# Minibinder variants against a HIT family protein

The target was a HIT family protein from Oscillospiraceae.

Target sequence: MKSAEPCMYCQEDNRLCELMLKVAKLDTSTVYLYRETSYPGRCVLAVNRHVHKLTELSEEERNGLFREVTLVAGAIISLYGPQHMNYLILGDKSPHLHVHLVPKYQDGKDWGSVFQMMPSPSKFLEDQEYSRQIALLRQELMGS

Starting minibinder sequence: NRREELIQDALELADSFIHRHSPEELIEFAKDYYEALKERNPDLFEDEEEFEEIFSEAAEEIRRYARRRR

Co-folded model of the target and the binder:
Amino acid sequence: MKSAEPCMYCQEDNRLCELMLKVAKLDTSTVYLYRETSYPGRCVLAVNRHVHKLTELSEEERNGLFREVTLVAGAIISLYGPQHMNYLILGDKSPHLHVHLVPKYQDGKDWGSVFQMMPSPSKFLEDQEYSRQIALLRQELMGS
Amino acid sequence: NRREELIQDALELADSFIHRHSPEELIEFAKDYYEALKERNPDLFEDEEEFEEIFSEAAEEIRRYARRRR
Repeated sequence: MKSAEPCMYCQEDNRLCELMLKVAKLDTSTVYLYRETSYPGRCVLAVNRHVHKLTELSEEERNGLFREVTLVAGAIISLYGPQHMNYLILGDKSPHLHVHLVPKYQDGKDWGSVFQMMPSPSKFLEDQEYSRQIALLRQELMGS
Repeated sequence: NRREELIQDALELADSFIHRHSPEELIEFAKDYYEALKERNPDLFEDEEEFEEIFSEAAEEIRRYARRRR
């Protein structure tokens, strides 16, 4: 019998809130703004159903997920102006299927190389600034 | 409706920060949130009076929410 911690995406508990802040719940996924800001505008999309693998998604869910990835990437591009977006799906430690959307800037961190999952040193904004960014992201997502 | 959605937005934002902030700080975050929306969409609120009415209602809902979470 294997013991596992409850999924932070399913629980939406303090573990999740310390890493990322909820922006919007979409049809297939929920969008979060990442608190660590070495790549300004970094978001995470977590599938609304607890599944671990892309292969567990129905065709409709796969299409919905990538439509939402595209929608959110567009919002990030509009608001933050990155030169390129990086996309990553992992799950070794937190298997609930989620996608990192990581904006990259030519004068910014790690241009031309792989982004750091947990940058060191970590960079954070004042909490008031996160509230403003959430408002702007949400408005862009609703306006599409 | 739009008013109800705006109030729910403020409560969801407050929930994200409730473990680190006082109710007064959460209310200020809601104000910042609404002002950012208004800056990008000037027509979102009919006028300053509507802004203040919606914000006042959000503040009251945040206070109620914070009391329940103590």

All structures and binding outcomes below were predicted by a model, and none was measured experimentally.

## 1. F17Y

Judged against the starting design, the initial baseline, F17Y in binder helix 1 diminished predicted binding. F17 had packed against target L21 and D127, whereas the tyrosine candidate could not be placed reliably. The added hydroxyl may have been hard to accommodate. The baseline was retained.

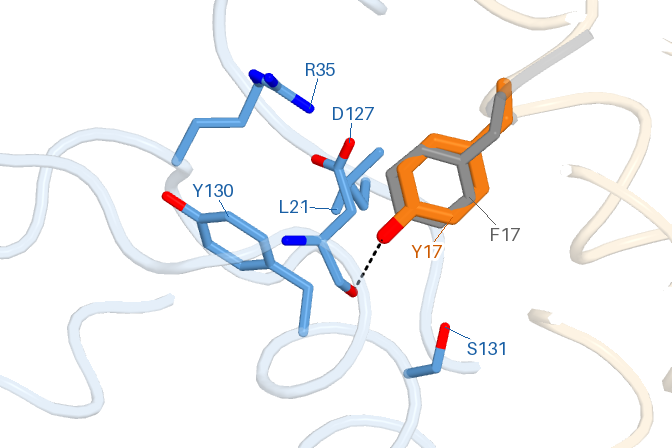
F17Y near target L21, D127 and Y130, with the old side chain gray, the new one orange and target residues blue. These views use one predicted model apiece and draw its polar contacts as dashes; only those that persist from model to model count as bonds in the text.

## 2. E5R

With E5R, early in helix 1, the modelled complex seemed about as tightly bound. E5 had only grazed target M142, and arginine found no consistent partner, suggesting that charge mattered little at this peripheral position. E5 was kept.

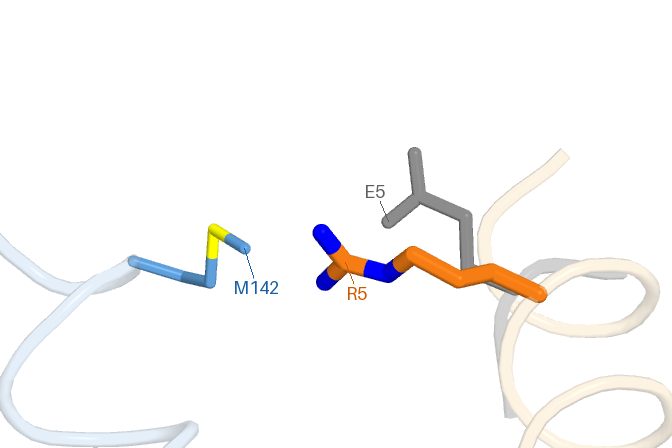
E5R beside target M142.

## 3. R40Q

The predicted interface with R40Q, in helix 2, was roughly equal to the baseline's. R40 had packed on target L136 and formed a salt bridge with E140. Glutamine gave up the bridge but lay against both L136 and Q139, so the charge pair appeared dispensable. The replacement was not adopted.

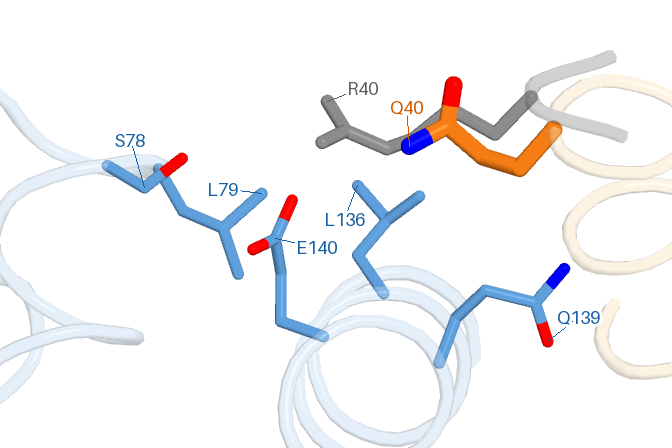
R40Q with target L136, Q139 and E140.

## 4. S16N

For S16N in helix 1, the model expected binding to rise. Serine had scarcely reached target C17, L21 and K22. The longer asparagine packed on L21 and K22 and hydrogen-bonded to the K22 backbone, plausibly anchoring the helix to this target strand. Binder L13 also gained contact with target I134, and binder F17 with target Y130. This candidate became the baseline.

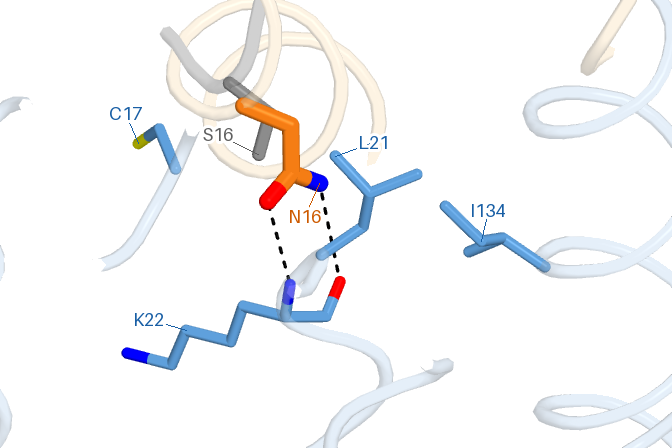
S16N with target C17, L21, K22 and I134.

## 5. F29L

Computed against the baseline, F29L in helix 2 was strongly positive for binding. Leucine preserved the phenylalanine's packing on target D127 and Q128, while the backbones of binder L29 and Y33 gained hydrogen bonds to target S131. The smaller side chain may have let the helix settle more snugly. F29L was carried forward.

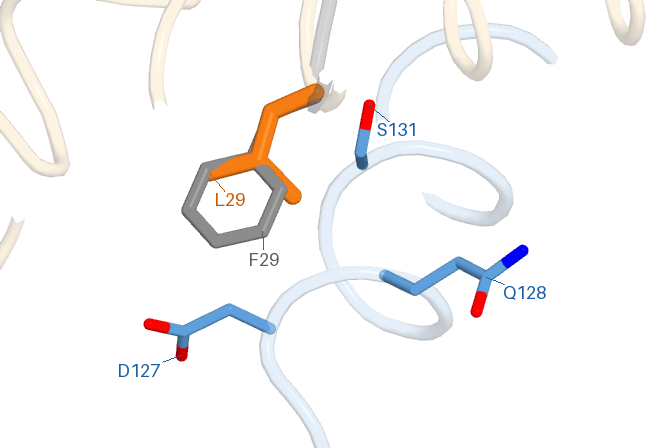
F29L with target D127, Q128 and S131.

## 6. F17L

Relative to the baseline, F17L in helix 1 greatly diminished predicted binding. F17 had contacted target L21, D127 and Y130, but leucine missed Y130. Binder L13 also lost target I134, and binder R20 its salt bridge to target E18, although binder D9 and H21 gained packing. Hydrophobicity alone seemed unable to substitute for the flat ring, and F17 was kept.

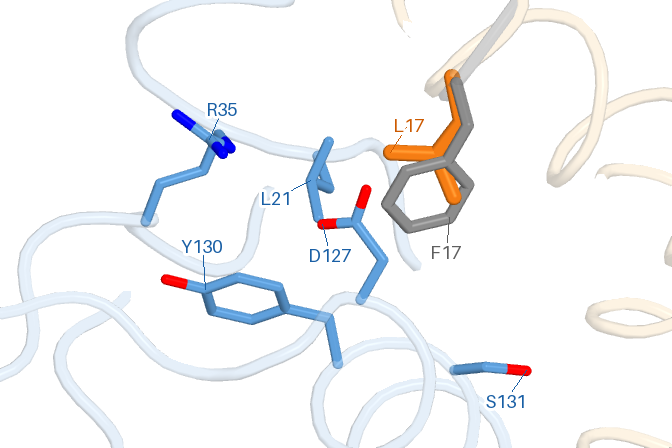
F17L with target L21, D127 and Y130.

## 7. F17R

With F17R, the modelled complex seemed far more loosely bound. Arginine exchanged the ring's packing for hydrogen bonds to target S131 and the D127 backbone, while binder L13 and Y33 lost their contacts with S131. Polar bonds apparently could not compensate for leaving target L21 and Y130 uncovered. The baseline stood.

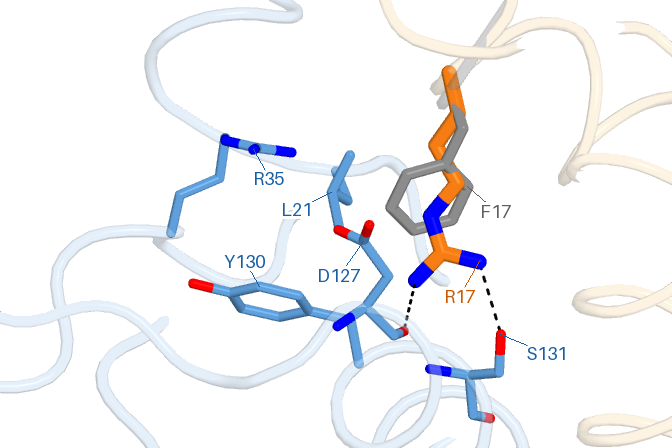
F17R with target L21, D127, Y130 and S131.

## 8. R40N

The predicted interface with R40N in helix 2 was comparable to the baseline's. Asparagine retained packing on target L136 and Q139 and traded the E140 salt bridge for a hydrogen bond to Q139, which the backbone of binder L37 also engaged. These bonds may have offset the loss of that bridge and of the one between binder R20 and target E18. R40 remained.

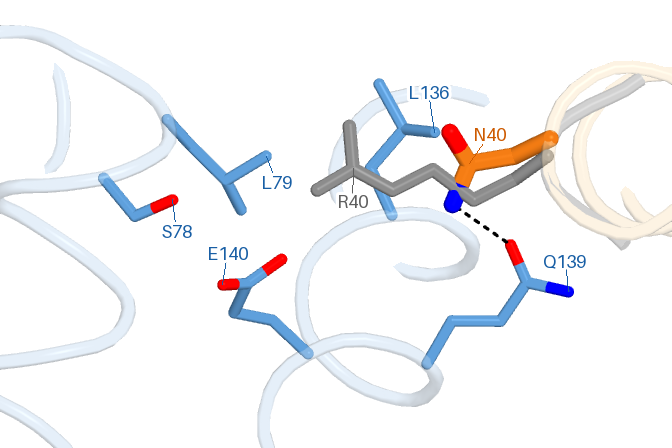
R40N with target L136, Q139 and E140.

## 9. D32K

For D32K in helix 2, the model expected binding to hold. Both side chains packed on target Q128. Lysine also reached target S131, while binder Y33 lost its backbone hydrogen bond there. Neither charge formed a salt bridge with the target, which may explain the indifference to reversal. D32K was not taken forward.

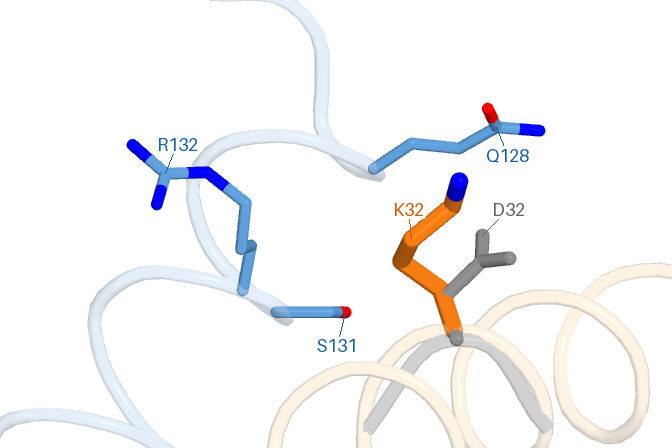
D32K with target Q128, S131 and R132.

## 10. E12N and R40H

Computed together, E12N in helix 1 and R40H in helix 2 were essentially flat for binding. N12 lost the glutamate's salt bridge to target K22 and had no stable partner. H40 kept target L136 but lost Q139 and the E140 bridge. Neither charge pair seemed essential, although the replacements were not examined separately. Neither was adopted.

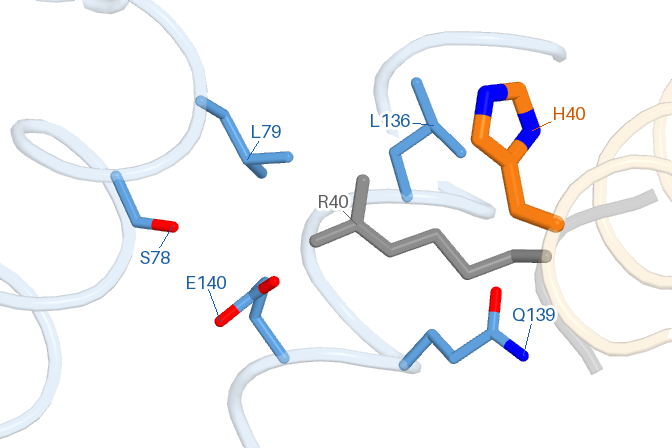
R40H with target L136, Q139 and E140.

## 11. F17I

Judged against the baseline, F17I in helix 1 sharply reduced predicted binding. The model found no dependable binding arrangement, so new contacts could not be assigned. A short, β-branched side chain probably could not span target L21, D127 and Y130 as the ring had. F17 stayed.

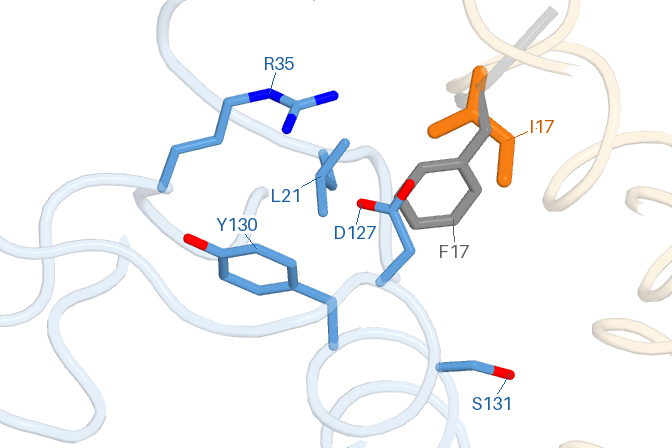
F17I near target L21, D127 and Y130.

## 12. L13K and H19L

With L13K and H19L, both in helix 1, the modelled complex seemed more loosely bound. L13 had packed on target S131 and I134. Lysine kept I134, reached K22 and V23 and hydrogen-bonded to the V23 backbone, but brought its positive charge close to target R138. L19 extended the histidine's contact with target N14 to C17 and E18.

Elsewhere, binder Y33 lost its packing on target R138 and its bond to S131. Charge repulsion was a plausible cause of the decline, but the effect could not be assigned to either replacement. Both were discarded.

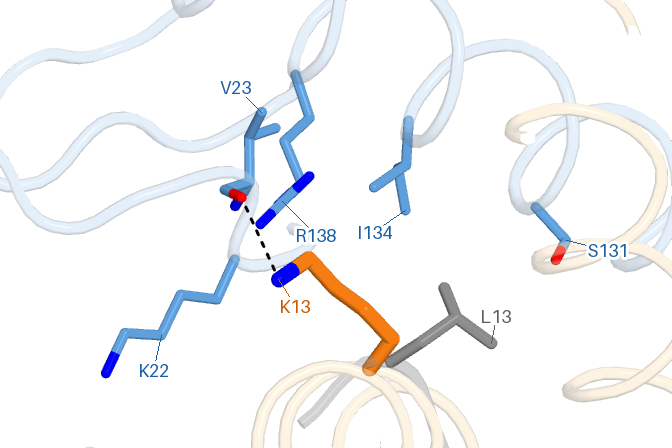
L13K with target K22, V23, I134 and R138.

## 13. D9S and D32I

The predicted interface with D9S in helix 1 and D32I in helix 2 was better than the baseline's. S9 packed on target R138 in place of the aspartate's salt bridge, I32 maintained packing on target Q128, and binder N41 gained contact with target Q139. The backbone bonds to target S131 and the salt bridge to target E18 disappeared.

These contacts did not readily explain the gain. Removing charges may have lowered the cost of shedding water at the interface, but neither replacement was tested alone. The pair entered the baseline.

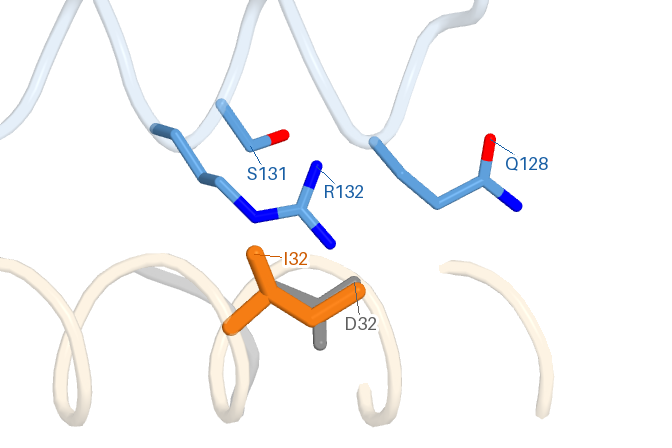
D32I with target Q128, S131 and R132.

## 14. R40Y

For R40Y in helix 2, the model expected little change in binding. Tyrosine kept target L136 and Q139, added L79, and replaced the E140 salt bridge with a hydrogen bond. Every residue tried here touched L136, and additional contacts appeared to matter little. R40 was retained.

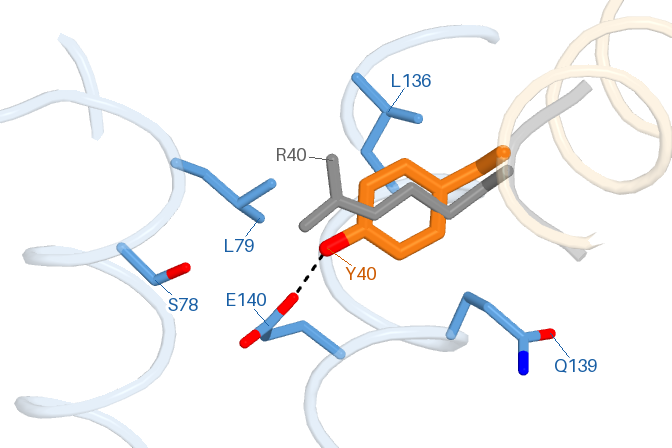
R40Y with target L79, L136, Q139 and E140.

## 15. N41H

Computed against the baseline, N41H in the loop after helix 2 was negative for binding. Histidine packed on target Q139 as asparagine had, but neighbouring binder R40 lost that contact. The bulkier ring may have disturbed the end of the helix, though this small change offered only a partial explanation. N41 was kept.

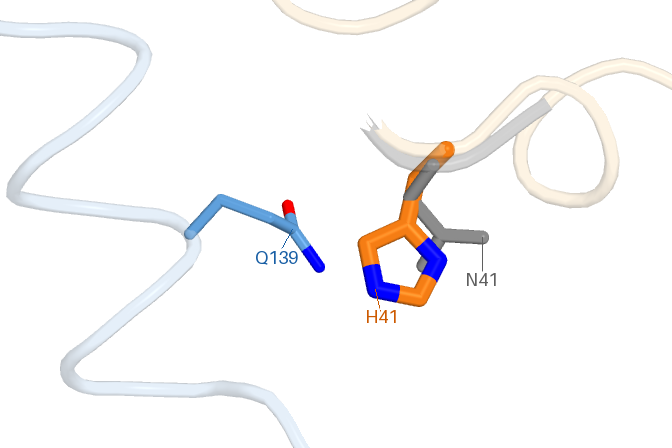
N41H beside target Q139.

## 16. N16I

Compared with the baseline, N16I in helix 1 weakened predicted binding. Isoleucine still packed on target L21 but lost K22, and its nonpolar side chain could not supply the hydrogen bond to that residue's backbone. Surrounding contacts shifted too: binder H19 left target N14, and target I134 gained binder F17 while losing Y33. The result supported an anchoring role for N16, which was retained.

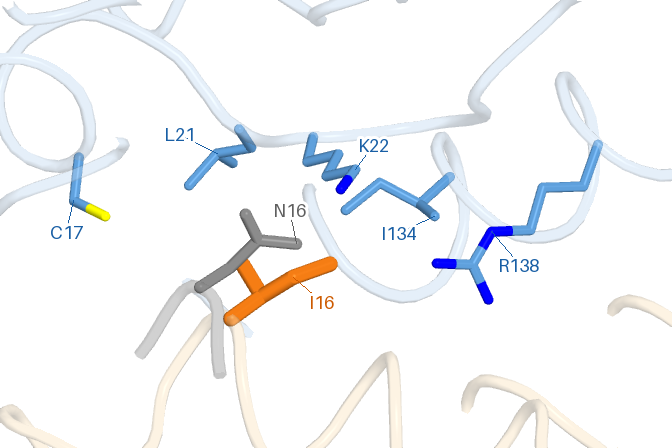
N16I with target C17, L21, K22 and I134.

## 17. F17V and A36V

With F17V in helix 1 and A36V in helix 2, the modelled complex seemed less tightly bound. V17 only brushed target L21, R35 and D127 and no longer reached Y130. V36 extended the alanine's contact with target R132 to A135 and L136. Binder S9 and Y33 lost packing on target R138 and I134, respectively. Earlier results pointed to the missing ring as the likely cause, but the contribution of A36V was unresolved. Neither replacement was kept.

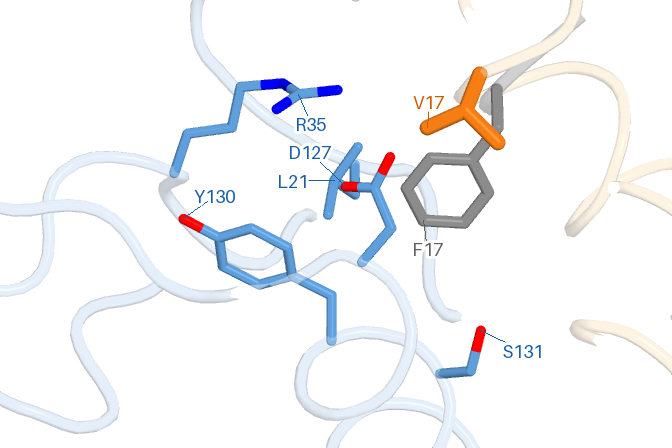
F17V with target L21, R35, D127 and Y130.

## Best design and target preferences

The best design was candidate 13, which combined D9S, S16N, F29L and D32I. It was predicted to bind far better than the starting design, with a confidently modelled interface.

Final sequence: NRREELIQSALELADNFIHRHSPEELIELAKIYYEALKERNPDLFEDEEEFEEIFSEAAEEIRRYARRRR

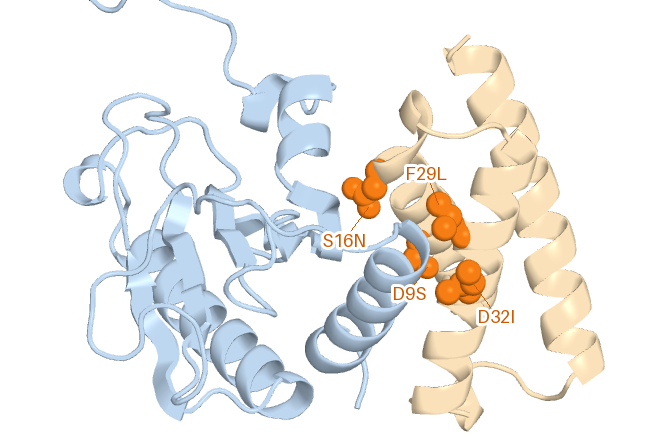
The final complex, with the target pale blue, the binder pale orange and side chains that differ from the start shown as orange spheres.

On binder helix 1, the predictions favored phenylalanine at position 17, packed against target L21, D127 and Y130. Position 16 favored asparagine, a polar side chain able to reach the target K22 backbone, over serine or isoleucine. Binder L13 supplied nonpolar packing on target S131 and I134.

On helix 2, the predictions strongly favored leucine over phenylalanine at position 29, against target D127 and Q128. Binder Y33, A36 and L37 lined the same target helix from R132 to R138, although their individual requirements were not established. Uncharged S9 and I32 were favored as a pair. Positions 5, 12 and 40 tolerated the replacements tried, suggesting that peripheral salt bridges added little.

The predictions argued against replacing binder F17, even with tyrosine, and against isoleucine at position 16 or histidine at position 41. More tentatively, they disfavored a positive charge at position 13, next to target R138.